# Fitting a nanobody to a surface of mixed chemistry

A protein surface that places hydrophobic side chains next to polar and charged ones sets a binder two tasks. It must cover the nonpolar groups closely, and it must offer partners to the polar groups from which it displaces water. The site considered here, on bacterial dTDP-4-dehydrorhamnose reductase, poses both. All structures and effects on binding below are computed predictions, not measurements.

Target sequence: MGGEQAVQTVDDACLIFRTAWVYTLRTSAGSLRQSGFVNKVLDWARQQETLRVVSDQVANPTWARMLAEITAQVLARGEEYIHERAGLYHLAGGGFASRFEWARLILELDPNRHEQMVKELLPAPTSDFPTPARRPLFSALNCDKFAATFGLRLSAWEAALRMAMDVLK

Starting nanobody (VHH): QVQLQESGGGLVQPGGSLRLSCAASGSISSMDYMGWYRQAPGKQRELVAAISNSDEKYYADSVKGRFTISRDNAKNTVYLQMNSLKPEDTAVYYCTAINQETDEEYWGQGTQVTVSS

Modelled complex:
């Protein structure tokens, strides 16, 4: 779960986008490794009847494809436009969710729900999952500066997840 | 630097209400998020509520429907209205503020809330 927050450098001179809880989905034999929270939840749901998921960690689920698409829209405006707006911005999925809320919607939208073994999804505190590093509880990013500067905003995290799951079908 | 001062804590009977205030020594409009954490004796500190500078709000499941977070930028103050209080709400409540441009996080000293018969 570490490394969910990321920085993207866009254009050598100009733009840095900080993001959070970026995910991709396996569509076939794409990824050779387990990656990201969404894919883990889908795998766990096929292995266990009861899942316990932290409910006290909150951030922005961010679909990598939408992140890339909005970045491309900004770059398409040209070098002068970008140079005039250089700086650090936050760019992440709209709204925010706990890991538990995110997992619940992942399971609801799973196109292969019939494969799920999970019967019970339970919230749990971060303290129930020992880890060498302390994890932040509230780390949602405020994207207002990006929206005010570029007139663009990523979709609500729920809508993005729905679209991402539709692509899997 | 911004200093945060909580007030409004106290002793209240179950079912009662309290309003916590968090006064900031400077403008809160530059804070991307402000919020409330609480810590009961022998327990880890937990997130209670958060509010963005555009009024987007988060609540922990244990307080949804009972607690309301709000902000007044003119007074540089954030509030936590706590209704239908329960003994398990007993804790020290801490105000926080986060400036994500500078990665600075500010904490108040805390105010005690005790819910007891």
């Amino acid at each position: 779960m570490g490394g969910e927050q990321a920085v993207q450098t866009v254009d050598d001179a100009c733009l840095i986008f900080r993001t959070a809880w970026v995910y991709t989905l396996r569509t076939s034999a794409g990824s050779l490794r387990q990656s990201g929270f969404v894919n883990k939840v889908l795998d766990w749901a096929r292995q266990q009847e009861t899942l316990r998921v932290v409910s006290d960690q909150v951030a922005n689920p961010t679909w990598a494809r939408m992140l890339a698409e909005i970045t491309a829209q900004v770059l398409a405006r040209g070098e002068e436009y970008i140079h005039e707006r250089a700086g650090l911005y936050h760019l992440a999925g709209g709204g925010f969710a706990s890991r538990f809320e995110w997992a619940r919607l992942i399971l609801e939208l799973d196109p292969n729900r019939h494969e799920q073994m999970v019967k019970e999804l339970l919230p749990a505190p971060t303290s129930d999952f020992p880890t060498p590093a302390r994890r932040p509880l509230f780390s949602a990013l405020n994207c207002d500066k990006f929206a005010a500067t570029f007139g663009l905003r990523l979709s609500a995290w729920e809508a993005a997840l729905r679209m991402a799951m539709d692509v899997l079908k | 630097q911004v200093q945060l001062q909580e007030s409004g804590g106290g002793l209240v009977q179950p079912g009662g209400s309290l309003r916590l205030s968090c006064a900031a020594s400077g403008s809160i409009s530059s804070m991307d998020y402000m919020g409330w954490y609480r810590q009961a004796p022998g327990k880890q500190r937990e997130l209670v509520a958060a509010i963005s500078n555009s009024d987007e709000k988060y609540y922990a499941d244990s307080v949804k429907g009972r607690f309301t977070i709000s902000r007044d930028n003119a007074k540089n103050t954030v509030y936590l209205q706590m209704n239908s209080l329960k003994p398990e709400d007993t804790a020290v409540y801490y105000c926080t503020a986060i400036n994500q441009e500078t990665d600075e996080e500010y904490w108040g000293q805390g105010t005690q809330v005790t819910v007891s018969s």

Numbering runs sequentially along each chain and follows no antibody scheme. At the start, the nanobody's CDR1, CDR2 and framework cover target F96, F138 and N142, while CDR3 reaches target R18, H90 and K145. Each candidate is made from the current lead, the best design so far, and compared with it.

## CDR1 and the charged rim

The first candidate carries Y33F in CDR1, where the tyrosine rests against target F138, A140 and N142. The modelled interaction gets stronger, and this becomes the current lead. Phenylalanine keeps those contacts and adds target F96 and L141. Losing the hydroxyl may let the ring settle more closely into the patch.

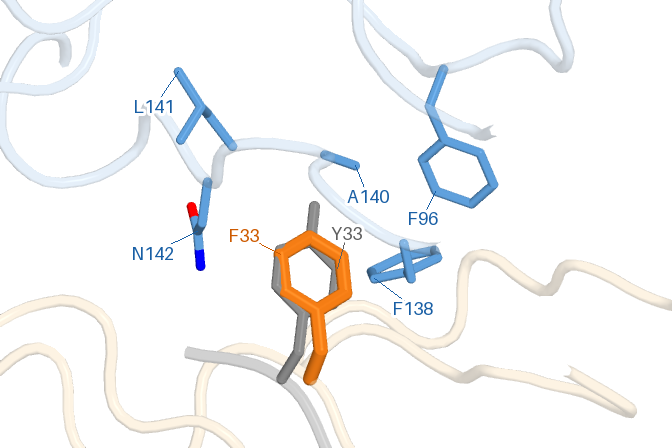
Y33F beside target F96, F138, A140, L141 and N142, with the old side chain gray, the new one orange and target residues blue. The close-ups each come from a single predicted structure, whose polar contacts are dashed; the text counts only contacts that most of the models share.

E101D shortens a CDR3 glutamate that forms a salt bridge with target K145. The change is predicted to weaken binding and is dropped. Aspartate only grazes target H90, and the bridge disappears along with framework contacts to target L137 and S55. Since the charge is unchanged, reach probably matters.

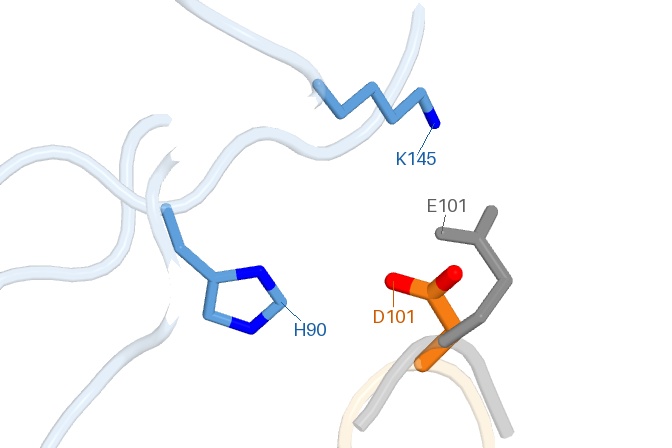
E101D with target H90 and K145.

D32Y puts a large ring in place of a CDR1 aspartate that lies against target N142 and hydrogen-bonds to it. This candidate is a far poorer predicted binder. It yields no reliable bound arrangement, so contacts cannot explain the loss.

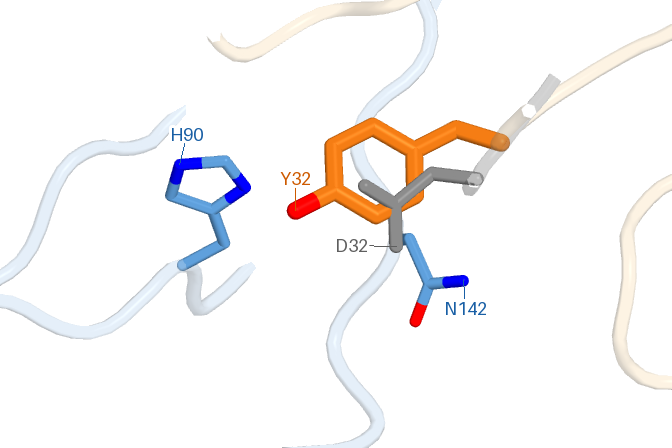
D32Y with target H90 and N142.

## Around target F96

In CDR2, Y58 contacts target V58 and F96 and hydrogen-bonds to the backbone of target S55. Y58F removes its hydroxyl. The modelled interface improves, and the change joins Y33F in the current lead. In this model the ring retains only its contact with target V58, so the contacts do not account for the gain. One possibility is that the hydroxyl costs more to strip of water than its bond repays.

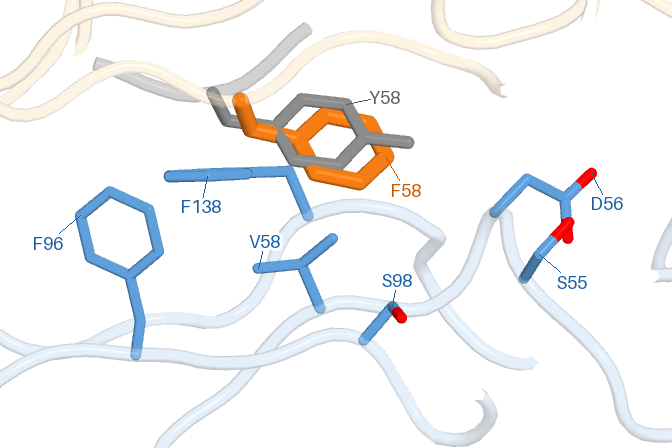
Y58F among target S55, V58, F96, S98 and F138.

Next door, K57T replaces a lysine that just brushes target F96. Predicted binding is essentially unchanged, and lysine stays. Threonine makes the same marginal contact, suggesting that this side chain contributes little.

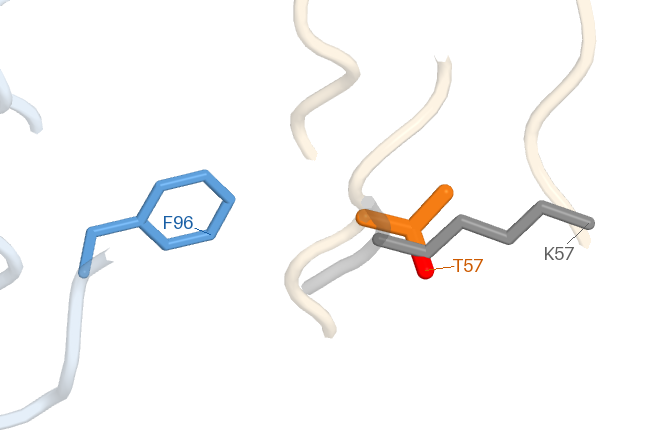
K57T beside target F96.

The next candidate pairs F33I with I98T. Binder F33 spans target F96, F138, A140, L141 and N142, while I98 in CDR3 skims F138. The pair is computed to be unfavorable and is set aside. I33 reaches only target F96 and F138, T98 has no lasting contact, and binder N53 loses its hydrogen bond to target N142. New CDR2 contacts with target G95 and F96 apparently fail to compensate, though this candidate cannot separate the two changes.

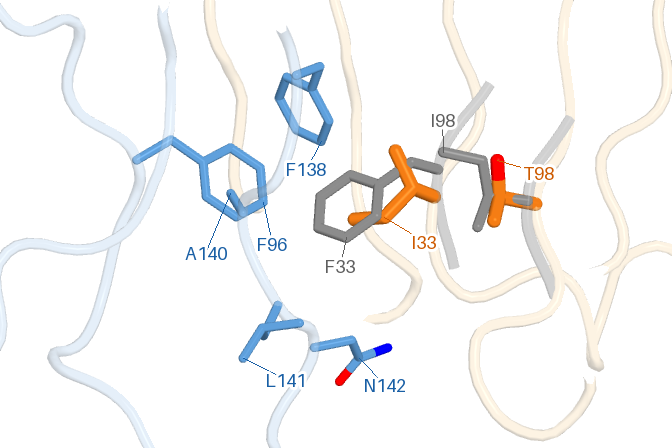
F33I and I98T with target F96, F138, A140, L141 and N142.

E56D and K57T together shorten adjacent CDR2 residues, the first lying against target F96 and the second scarcely meeting it. The modelled interaction holds about level, and neither is adopted. Both contacts persist, so this edge seems to tolerate shorter side chains.

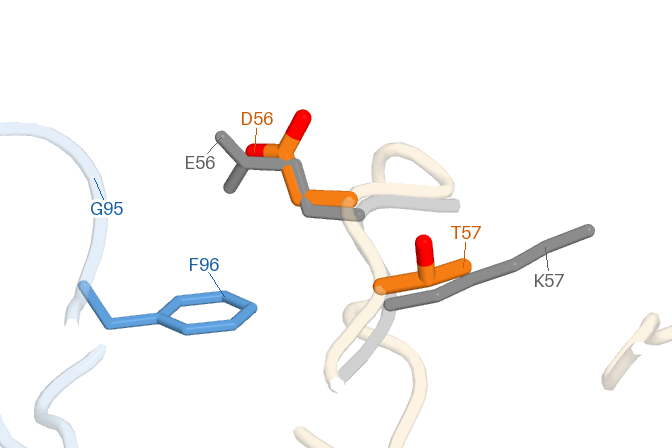
E56D and K57T near target G95 and F96.

F33I now comes alone, exchanging the ring that covers target F96, F138 and A140 through N142 for a branched aliphatic group. The modelled interface deteriorates sharply. Isoleucine loses target A140, L141 and N142, and the bond from binder N53 to N142 again breaks, although the backbone of binder D32 gains one. In this setting, the smaller side chain seems to fill the space poorly.

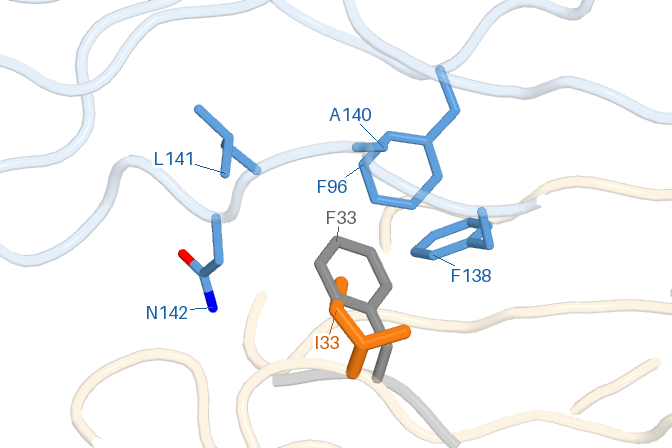
F33I with target F96, F138, A140, L141 and N142.

## Target N142 and the polar flank

N53S trims the CDR2 asparagine that hydrogen-bonds to target N142. The result is a poorer predicted binder. Serine still bonds to N142, so the contacts leave the loss unexplained, and the presence of a bond evidently says little about its value.

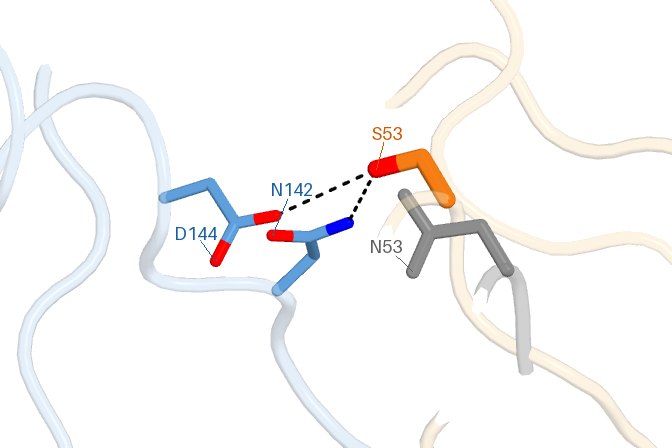
N53S with target N142 and D144.

In CDR3, D103E lengthens the acid that pairs with target R18. The change is computed to be roughly neutral, and aspartate remains. Glutamate preserves the salt bridge, which suggests more latitude in length here than at binder position 101.

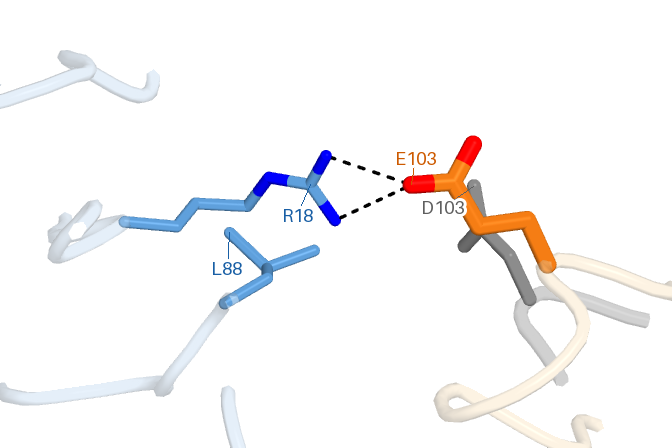
D103E with target R18 and L88.

N53T and E56D alter the CDR2 residues that bond to target N142 and lean on target F96, respectively. The modelled interaction gets weaker, leaving the current lead in place. T53 bonds to both N142 and D144 of the target, D56 keeps its contact, and framework L47 loses target L137. The added hydrogen bond is apparently not enough, but neither change can be blamed alone.

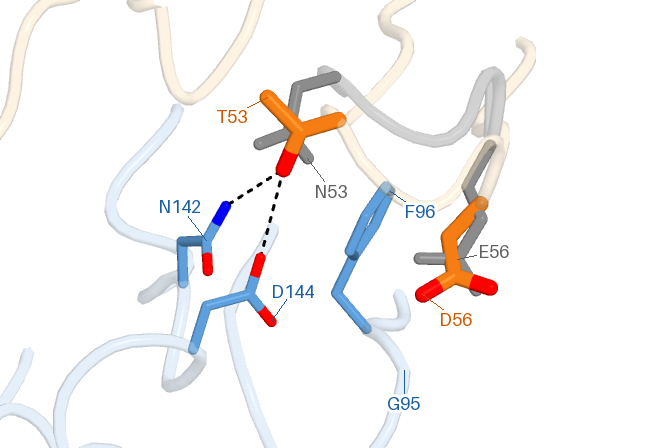
N53T and E56D with target G95, F96, N142 and D144.

S30R introduces a long, positive side chain at a CDR1 position with no stable target contact. Predicted binding hardly moves, and serine is retained. Arginine only brushes target N142 and probably remains mostly in water.

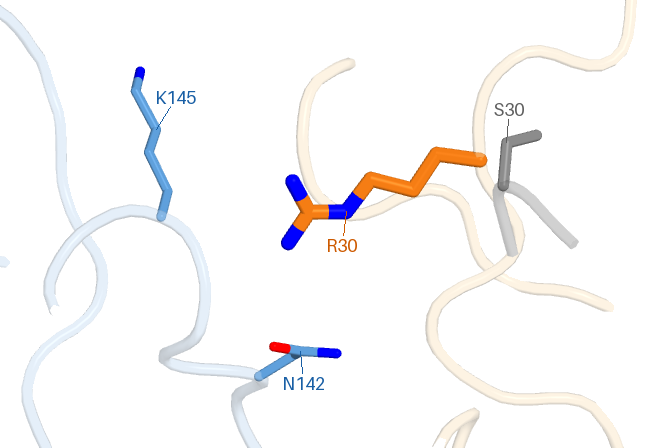
S30R near target N142 and K145.

Another candidate combines F33I and N53T, replacing both the ring over the hydrophobic patch and the asparagine bonded to target N142. Together they are predicted to strengthen binding, and both enter the current lead. I33 now contacts target F96, F138, L141 and N142, while T53 bonds to N142 and D144. Binder S54 gains a bond to D144, binder S52 meets F96, and binder D32 bonds to N142 through its backbone instead of its side chain. Framework contacts with target L137 and P123 are lost.

F33I alone is computed to be very unfavorable, and N53T alongside E56D is unfavorable too. Their effects therefore depend on context. Plausibly, threonine secures CDR2 at target N142 and D144 in a position that suits isoleucine better than phenylalanine.

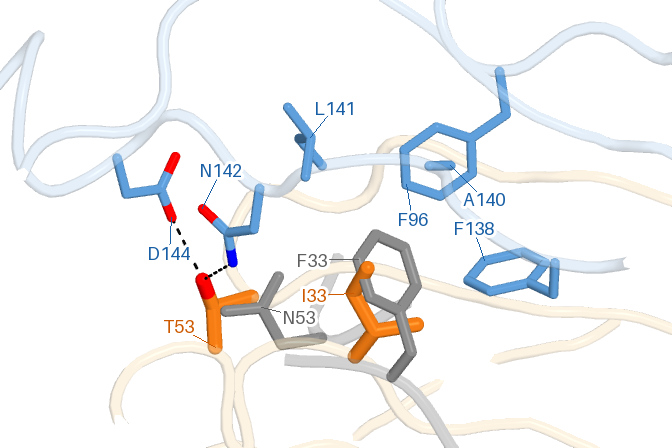
F33I and N53T with target F96, F138, L141, N142 and D144.

## Either side of the hydrophobic patch

In the current lead, binder F58 lies against target V58, F96 and S98. F58S replaces it with a small polar residue. The modelled interaction gets much weaker. Serine touches target F96 and bonds to its backbone, but the nanobody shifts: its L47 leaves target F138, and its S52 and E56 leave F96, while its Y37 finds target D56. The ring probably helps set the binder's orientation.

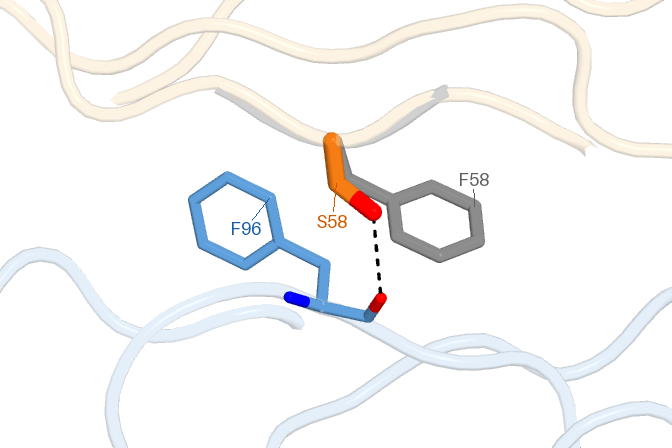
F58S beside target F96, with the old binder laid onto the new pose.

F58R exchanges the same ring, on target V58, F96 and S98, for a long cation. This is computed to be strongly unfavorable, so phenylalanine stays. Arginine contacts target F96, bonds to its backbone and forms a salt bridge with target E158, yet the binder again moves and loses the same surrounding contacts. Bulk and new polar bonds seem unable to replace a flat, nonpolar face.

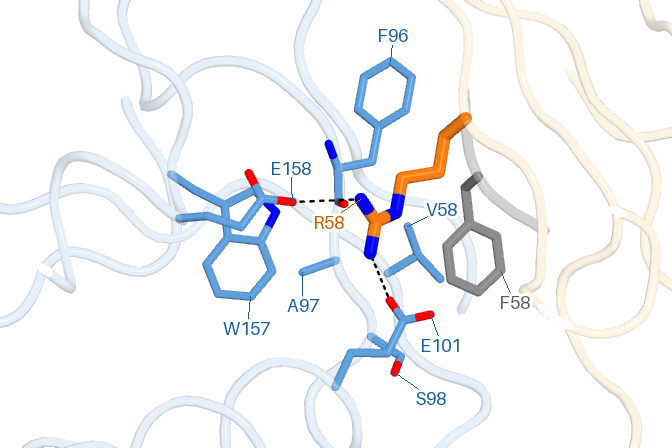
F58R among target V58, F96, S98 and E158.

D32E adds a methylene to the CDR1 aspartate that rests on target N142 and bonds to it through the backbone. The modelled interface deteriorates, and the change is discarded. Glutamate scarcely reaches N142, and binder T53 loses its bond to that residue as binder S54 and E56 gain theirs. The longer side chain may push this network into a less favorable arrangement.

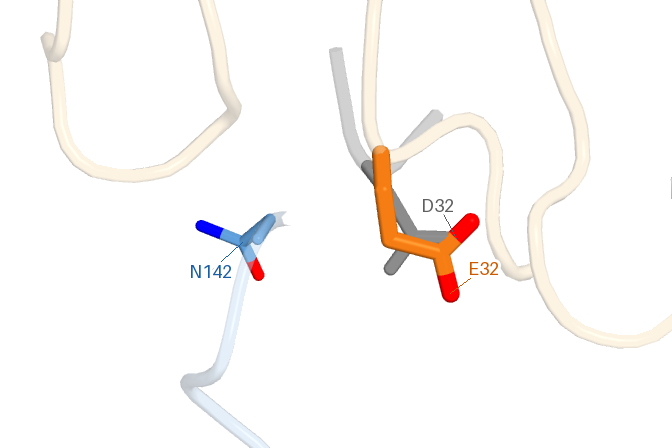
D32E beside target N142.

## The interface as a whole

The best design comes from the candidate combining F33I and N53T. It differs from the start by Y33I, N53T and Y58F, and is a far better predicted binder.

Final sequence: QVQLQESGGGLVQPGGSLRLSCAASGSISSMDIMGWYRQAPGKQRELVAAISTSDEKFYADSVKGRFTISRDNAKNTVYLQMNSLKPEDTAVYYCTAINQETDEEYWGQGTQVTVSS

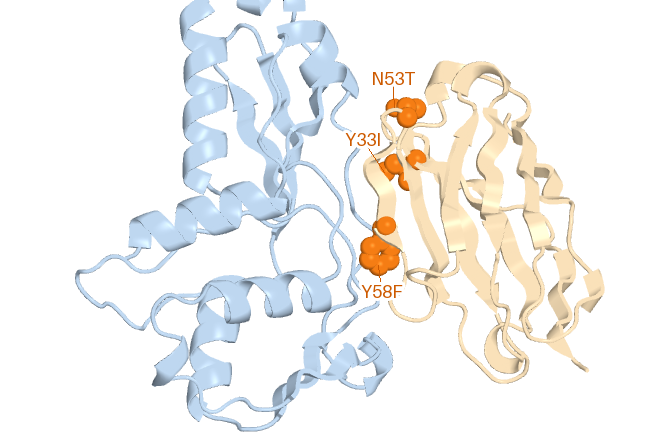
The final complex, with the target pale blue, the binder pale orange and side chains that differ from the start as orange spheres.

The predictions favor nonpolar cover for target V58, F96, F138 and L141, supplied by phenylalanine at binder position 58 and a hydrophobic residue at 33. Positions 33 and 53 are best chosen together: phenylalanine suits asparagine, but isoleucine with threonine does better, with binder D32, T53 and S54 bonding to target N142 and D144. At the rim, binder Q100 bonds to target H90, though its importance is untested. Binder position 101 favors glutamate to reach target K145, while either acid at 103 serves target R18.

Binder positions 30, 56 and 57 appear tolerant of the changes tried. The predictions disfavor enlarging D32, shortening E101, serine at 53, serine or arginine at 58, and isoleucine at 33 without threonine at 53. On this surface, a new hydrogen bond or salt bridge is not expected to help unless the packing around it also fits.